# YedF minibinder: what each substitution did at the interface

The target was YedF, a bacterial protein annotated as belonging to selenium metabolism; the sequence used here may be only one of its domains. The structures and outcomes on this page are all computed predictions, and no experiment has checked any of them.

Target sequence: MGGTVVVMHAAELGRGDEVLGAKLAGSFLRTLAAVEPKPEAIVFYNAAVKLLAPESAALEALRQLEDAGVELLACVTCLEHFELTERLALGEVSNMRDIVQRLNAAAKVLTV

The site combined strand residues (E71, L73, E92, V93, S94), helix residues (D67, A68, V76, E80, R97, D98) and the loops between them (including G69, T85, E86, L88, G91 and N95). It was rich in acids, with greasy patches around V76, L88 and V93, and R97 as a lone positive charge. The binder was a 93-residue helical minibinder that met this site mainly through its helices 1 and 2.

Starting design: GVSAADVRRFIRKVLRYLRSARDPEGRRTVRINMRRLLRTASPAGRRIFERAFPGRGFDDFKRAVARGEVDEEESFRALEAGLRRLLAEVEAQ

In silico complex, binder last:
Amino acid sequence: MGGTVVVMHAAELGRGDEVLGAKLAGSFLRTLAAVEPKPEAIVFYNAAVKLLAPESAALEALRQLEDAGVELLACVTCLEHFELTERLALGEVSNMRDIVQRLNAAAKVLTV
Amino acid sequence: GVSAADVRRFIRKVLRYLRSARDPEGRRTVRINMRRLLRTASPAGRRIFERAFPGRGFDDFKRAVARGEVDEEESFRALEAGLRRLLAEVEAQ
Repeated sequence: MGGTVVVMHAAELGRGDEVLGAKLAGSFLRTLAAVEPKPEAIVFYNAAVKLLAPESAALEALRQLEDAGVELLACVTCLEHFELTERLALGEVSNMRDIVQRLNAAAKVLTV
Repeated sequence: GVSAADVRRFIRKVLRYLRSARDPEGRRTVRINMRRLLRTASPAGRRIFERAFPGRGFDDFKRAVARGEVDEEESFRALEAGLRRLLAEVEAQ
């Protein structure tokens, strides 16, 4: 019985203007934290793993999501690339096998 | 205090980590997540662990894992079984 899984592959929403994209990513996460239903998980890969770093402006929203039971899954390969594996402020370390299995099992996948 | 909801949440979190322990890549990420969990465990989390794994202190387990003195696979299976037992008890209340 699959739920919704959200995929974030960058610290910005969309492509184009980086400043606007970063503001949209923040707005998206804050709004997701404020409304129902919530996804069962958010998957972070590539530069999106930076959203889980201590310096991220998104931590308040992400903490609210985690407290509400949303799993925050960060790709280990990506974390190692950005040297964040031991510095994660939130979420869990995951891997491509687990991520693919979660995406395959989801009833709905939202890529933002 | 520690509510039943908090206990369920903690147990489910650890069980999610252990789900990946069945293959070499999964065991790697379980080690990373367990290392992070053991380093930052709250007093409440430590008590839940000790209930799930009676007869073994949290600090003793942490040291044994760090030194490689415990068969990881067997220890993870035992921890998983203990946590499932505790989860069932909490859900029956």

Each step was made on the working design, meaning the best design so far, and compared with it.

## 1. T29V, N33Q, R56E

With these three substitutions, predicted binding was reduced, and the working design stayed as it was. On helix 2, T29 had packed against the target's V76, V93 and N95 and hydrogen-bonded to N95, while N33 had hydrogen-bonded to the backbone of V93. R56, in a loop, had no steady contact. The variant's own contacts could not be read reliably. One possible factor is R56E, which put a negative charge on a binder facing a largely acidic site.

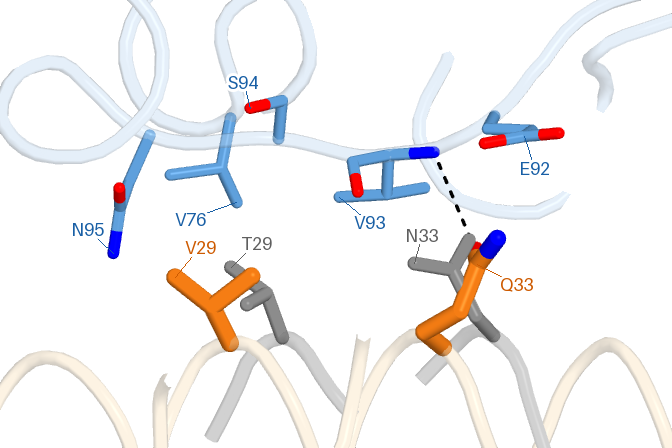
T29V and N33Q near target residues V76, E92, V93, S94 and N95, with the old side chains gray, the new ones orange and the target blue. In every panel, a dashed line is a polar contact in that particular model; some don't hold up in repeat predictions, and the text doesn't count them.

## 2. D23T, T29V, I48V

Predicted binding was essentially unchanged, so the substitutions were not carried forward. D23, in the loop after helix 1, had formed a salt bridge with the target's R97, and T23 made no steady contact in its place. V29 lost the hydrogen bond to N95 but still packed on V93, S94 and N95. Residue 48 touched nothing before or after. Valine is close to threonine in size, which may be why the packing largely survived.

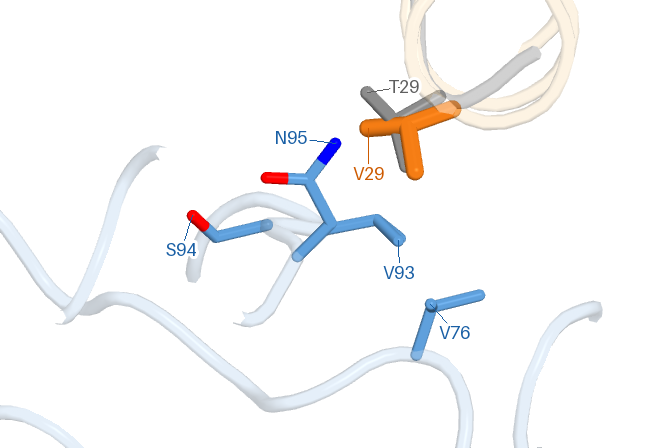
T29V beside target residues V76, V93, S94 and N95.

## 3. Y17R, R36D

This pair left predicted binding sharply reduced, and the working design was kept. Y17, on helix 1, had packed against the target's E92. R36, on helix 2, had packed on L88 and hydrogen-bonded to the backbone of G91. No trustworthy placement emerged for either new side chain. R36D replaced a positive charge with a negative one at an acid-rich site, a likely handicap, though the pair cannot be separated.

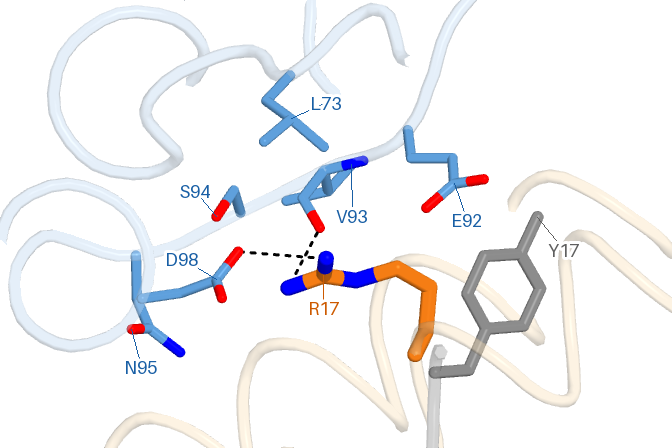
Y17R near target residues L73, E92, V93, S94, N95 and D98.

## 4. T29L, N33R

Predicted binding was about unchanged, and the working design stayed in place. L29 packed on the target's V93, S94 and N95, without T29's hydrogen bond to N95. R33 kept the hydrogen bond to the backbone of V93 and added a salt bridge with D98. Elsewhere, the binder's R16, E25 and I32 lost packing on E71, N95 and T85 respectively. The new charge pair with D98 may have offset those losses.

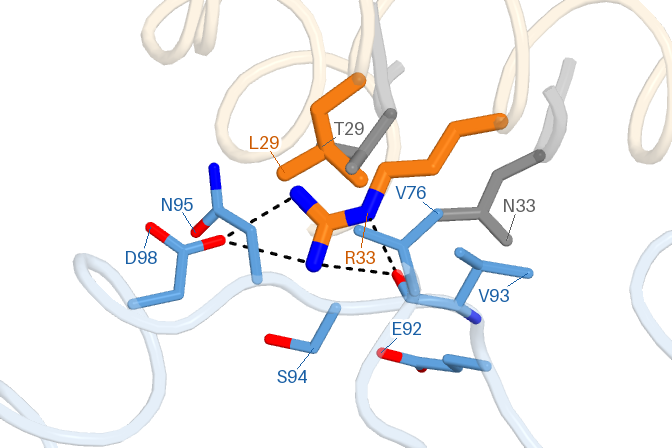
T29L and N33R near target residues V76, E92, V93, S94, N95 and D98.

## 5. R16N, R19M, R36D

Predicted binding was sharply reduced, and none of the three was kept. R16, on helix 1, had packed on the target's E71 and formed salt bridges with E71 and E92. R36 had held L88 and the backbone of G91, while R19 had made no steady contact. The variant's pose was too uncertain to show what replaced them. Asparagine carries no charge, so R16N probably gave up the attraction to the two glutamates.

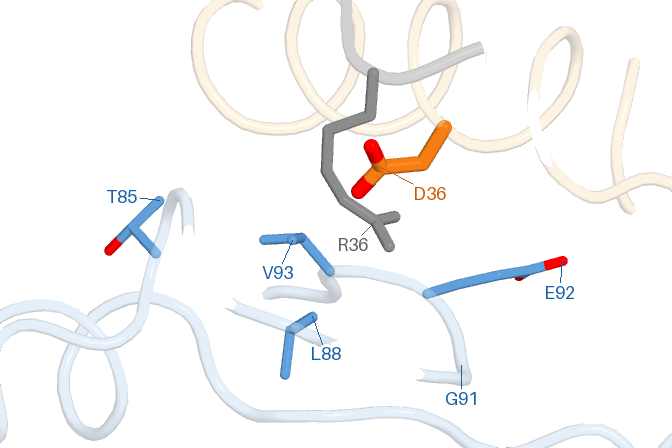
R36D near target residues T85, L88, G91, E92 and V93.

## 6. S20R, R28W, T29S

Together these substitutions reduced predicted binding, and the working design did not change. S20, near the end of helix 1, had made only slight contact with the target's D98. R28, on helix 2, had formed a salt bridge with E80, and T29 had packed on V76, V93 and N95. The new contacts were unresolved. Tryptophan has no positive charge to offer E80, which may have contributed.

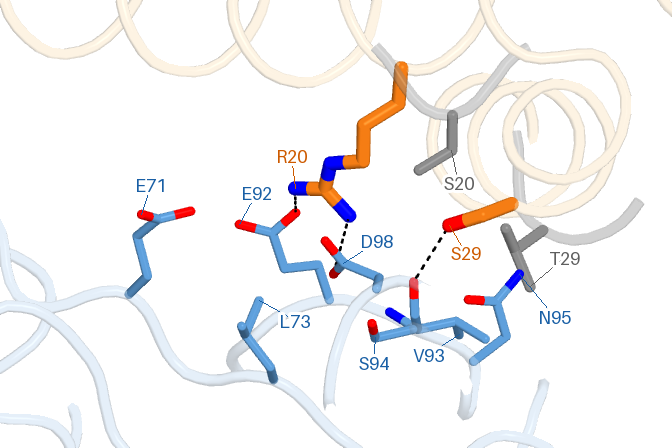
S20R and T29S near target residues E71, L73, E92, V93, S94, N95 and D98.

## 7. D23R, N33V, R39G

A large reduction in predicted binding followed, and the working design was retained. D23 had paired with the target's R97, N33 had hydrogen-bonded to the backbone of V93, and R39, on helix 2, had formed a salt bridge with E86. How the variant sat on the target was unclear. D23R set a positive charge where the partner was already positive, so repulsion is a plausible part of the result.

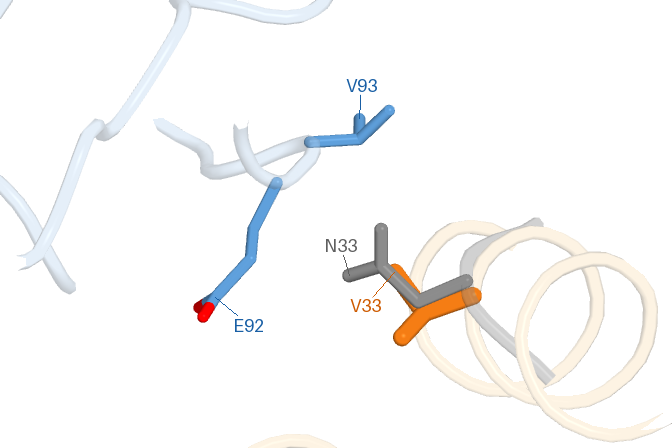
N33V, laid onto the earlier design's pose, near target residues E92 and V93.

## 8. Y17Q, R28H

Predicted binding was close to unchanged, and the working design carried on without either substitution. Q17 still packed on the target's E92, as Y17 had. H28 exchanged the salt bridge with E80 for a hydrogen bond to the same residue. R16 lost its salt bridge with E92. Histidine is polar, which probably let it remain a partner for E80.

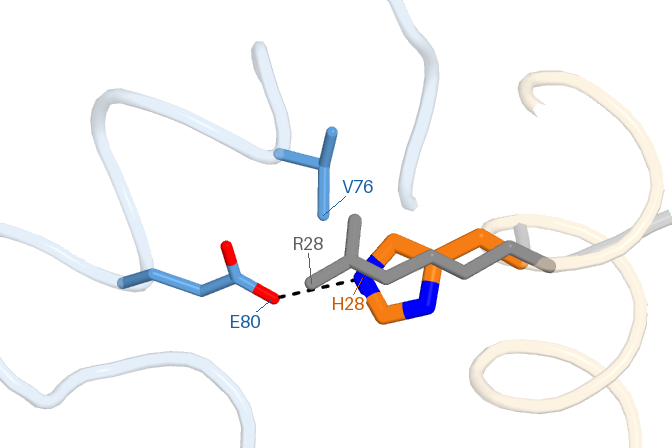
R28H beside target residues V76 and E80.

## 9. R16N, I32V

Predicted binding was reduced, and the working design stood. R16 had packed on the target's E71 and formed salt bridges with E71 and E92; I32, on helix 2, had packed on T85 and V93. The variant's contacts were not predicted clearly enough to compare. Valine is smaller than isoleucine and may have filled the space beside T85 and V93 less well, but R16N could equally account for the loss.

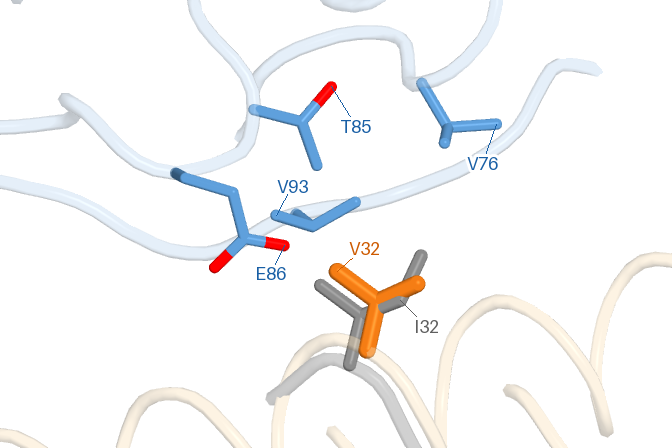
I32V near target residues V76, T85, E86 and V93.

## 10. R16E, R36Q

This combination also reduced predicted binding, and it was not carried forward. R16 had paired with the target's E71 and E92, and R36 had packed on L88 and hydrogen-bonded to the backbone of G91. The replacement contacts remained unknown. R16E would bring a negative charge to a spot flanked by glutamates, so repulsion is a reasonable suspect.

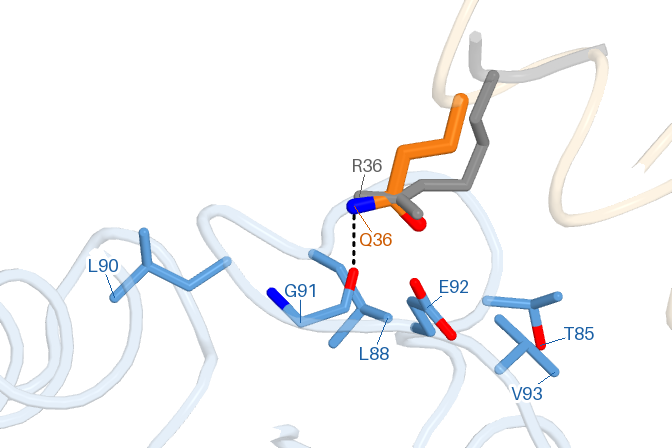
R36Q near target residues T85, L88, L90, G91, E92 and V93.

## 11. R9L, R28L

Predicted binding was reduced, leaving the working design as before. R9, on helix 1, had made only marginal contact with the target's D67, whereas R28 had formed a salt bridge with E80. Neither leucine could be placed with confidence. Leucine is uncharged and nonpolar, so R28L probably left E80 without a partner.

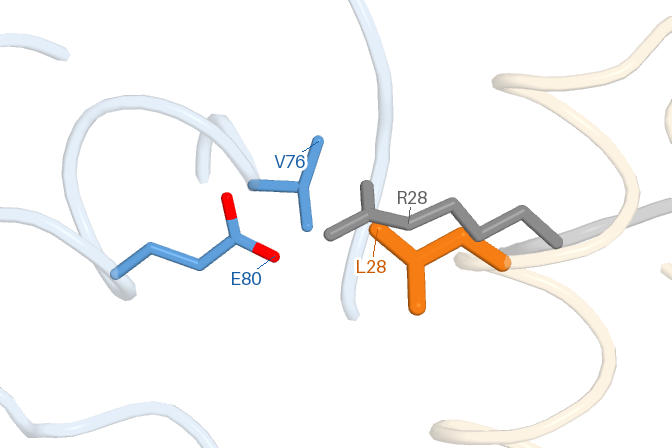
R28L beside target residues V76 and E80.

## 12. E25D, N33E

Predicted binding fell by a wide margin, and the working design was unaltered. E25, at the start of helix 2, had packed on the target's N95, and N33 had packed on V93 and hydrogen-bonded to its backbone. No dependable contacts were available for the variant. N33E introduced a negative charge near E92, which may have been unfavourable.

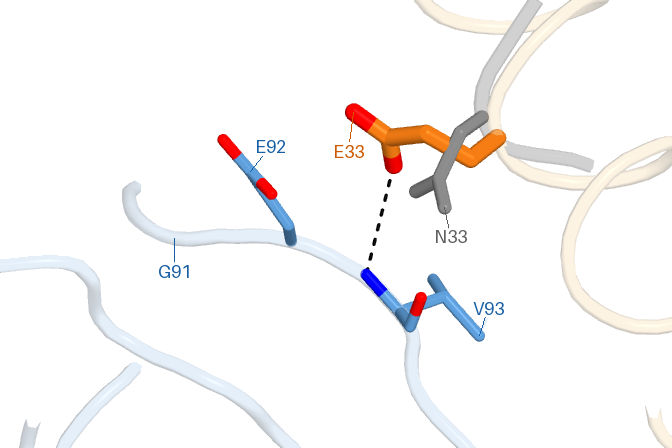
N33E near target residues G91, E92 and V93.

## 13. S20L, T29V

Predicted binding was greatly improved, and this variant became the working design. L20 packed on the target's D98, which S20 had hardly reached. V29 packed on V76, V93, S94 and N95, giving up the hydrogen bond to N95. K13 gained packing and a salt bridge with E92, and Y17 gained a hydrogen bond to E92, while R16 and E25 lost packing on E71 and N95. Leucine's larger side chain probably helped cover the area near D98, although the two substitutions were not tested apart.

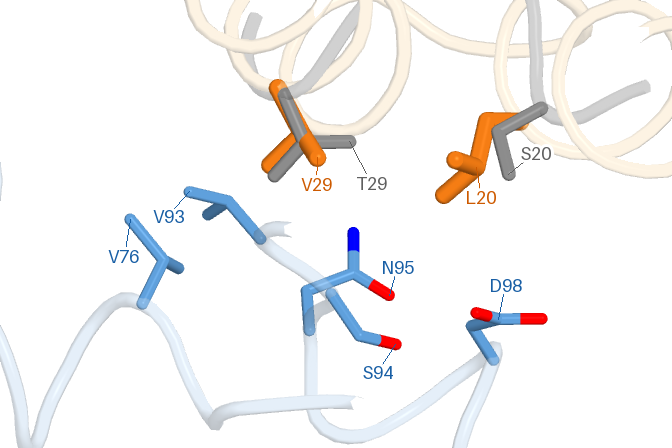
S20L and T29V near target residues V76, V93, S94, N95 and D98.

## 14. L20S, R77A

Predicted binding was sharply reduced, and the working design kept L20 and R77. S20 had only faint contact with the target's D98, where L20 had packed. K13 lost its salt bridge with E92 and Y17 its hydrogen bond to E92, while R16 regained packing on E71. Residue 77, on helix 5, had no steady contact either way. Serine's small size probably explains the weaker contact at D98, but a share for R77A cannot be excluded.

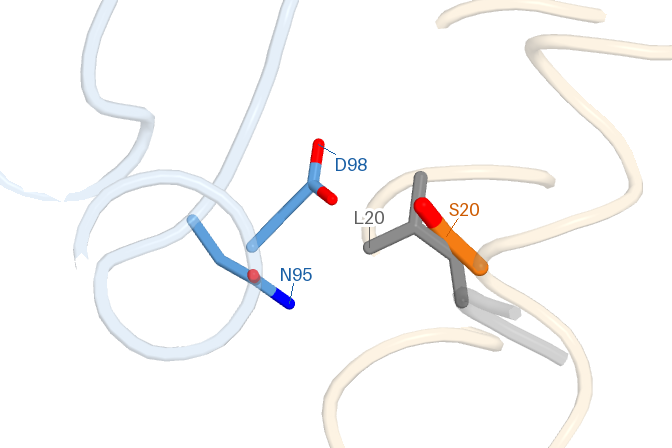
L20S beside target residues N95 and D98.

## 15. R9Y, L20H, N33F

Predicted binding dropped heavily, and the working design was kept. There, R9 had packed on the target's G69, L20 on D98, and N33 on E92 and V93, with a hydrogen bond to the backbone of V93. The variant's arrangement could not be settled. Phenylalanine's side chain cannot hydrogen-bond, so N33F probably cost the link to V93.

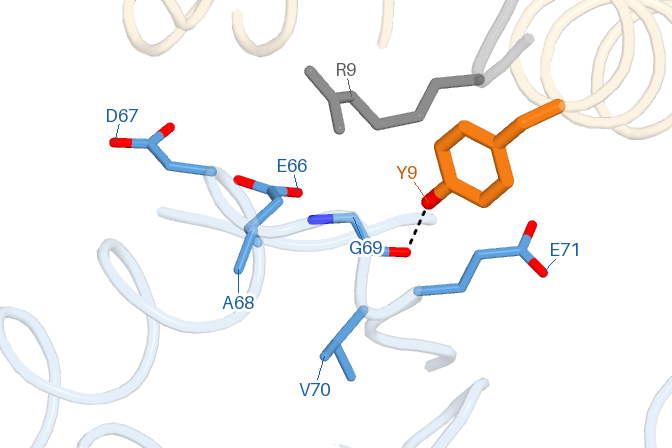
R9Y near target residues E66, D67, A68, G69, V70 and E71.

## 16. Y17H, R36P

Predicted binding was much reduced, and neither substitution was adopted. Y17 had packed on and hydrogen-bonded to the target's E92; H17 made no steady contact. R36 had packed on L88 and hydrogen-bonded to the backbone of L88 and G91; P36 did none of this. Proline tends to disrupt helices, so R36P may have disturbed helix 2 as well.

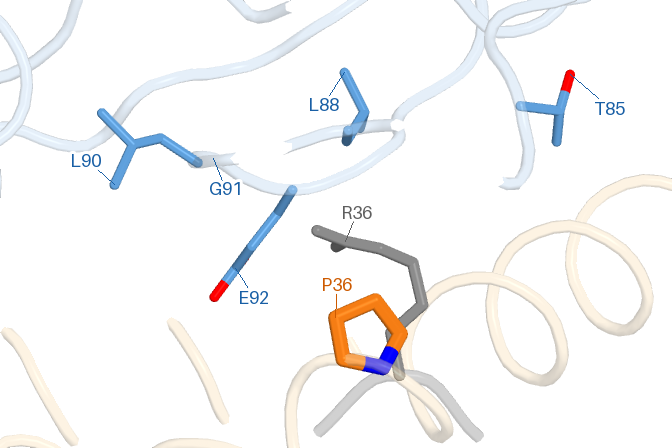
R36P near target residues T85, L88, L90, G91 and E92.

## 17. L18I, L37A, E72M

Predicted binding was improved, and all three substitutions entered the working design. None of these positions, on helices 1, 2 and 5, had steady contact with the target before or after. The one recorded loss was Y17's packing on E92. The contacts therefore do not explain the gain, and it cannot be assigned to any one substitution.

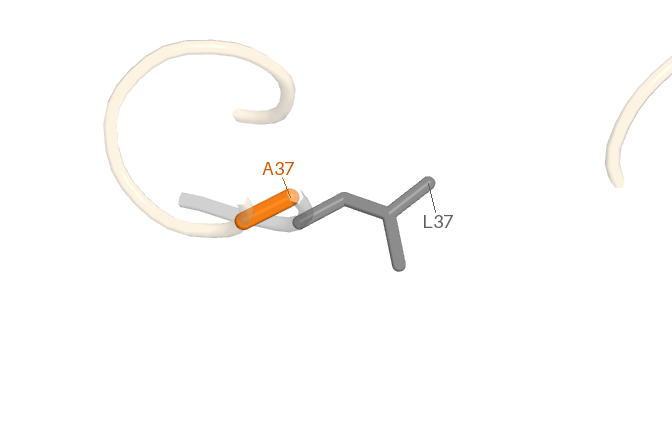
L37A, with no target residue close enough to be drawn.

## 18. V29T, N33Q

Predicted binding was sharply reduced, so V29 and N33 stayed. T29 regained a hydrogen bond to the target's N95 but lost V29's packing on V76. Q33 kept the hydrogen bond to the backbone of V93 and packed on E92 and V93, but lost N33's hydrogen bond to E92. I32 no longer packed on T85. These losses may have contributed, but they look modest beside so large a predicted drop.

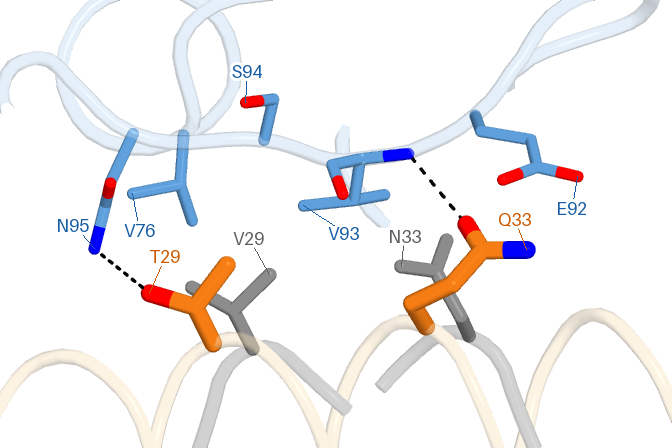
V29T and N33Q near target residues V76, E92, V93, S94 and N95.

## The final design

The working design after the last step was the variant from step 17. It differed from the start by L18I, S20L, T29V, L37A and E72M, and its predicted binding was far better.

Final design: GVSAADVRRFIRKVLRYIRLARDPEGRRVVRINMRRALRTASPAGRRIFERAFPGRGFDDFKRAVARGEVDMEESFRALEAGLRRLLAEVEAQ

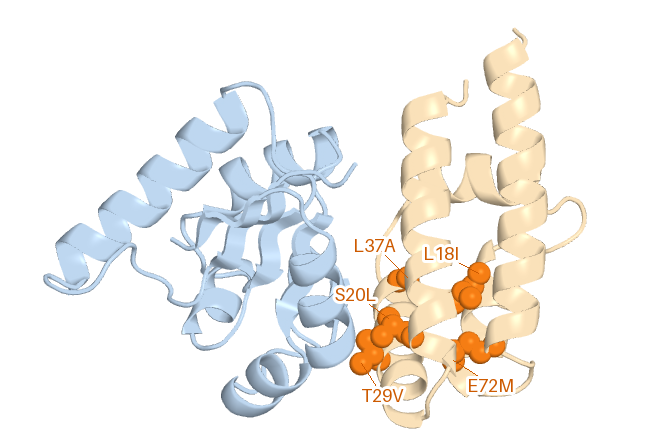
The whole final complex, with the target pale blue, the binder pale orange and the side chains that differ from the start as orange spheres.

## What this target wants from a binder

The predictions favor positive side chains facing the target's acids. In the final model, K13 and R16 paired with E92, R16 also with D98, R28 with E80, and R35 and R39 with E86. Every variant that replaced R16 was predicted to be worse, always alongside other substitutions. At position 28, histidine was tolerated, while steps with tryptophan or leucine lost ground. The exception in charge is R97, which D23 matched: D23T came with no predicted change, D23R with a large loss.

Position 36 appears to need arginine, for L88 and the backbone of L88 and G91; aspartate, glutamine and proline all appeared in weaker variants. At position 33, asparagine is the safest choice, since it reached both E92 and the backbone of V93. Arginine was tolerated there once, whereas steps with glutamine, valine, glutamate or phenylalanine did worse.

Position 29 suits a medium-sized side chain that packs around V93, with valine favored once L20 was present. Position 20 favors leucine against D98; arginine, serine and histidine there all accompanied losses.

The predictions advise against adding acids next to the target's acids, or trading the polar contacts of helix 2 for greasy or helix-breaking residues. Most substitutions were tested in groups, so these preferences are stronger as a pattern than as verdicts on single residues.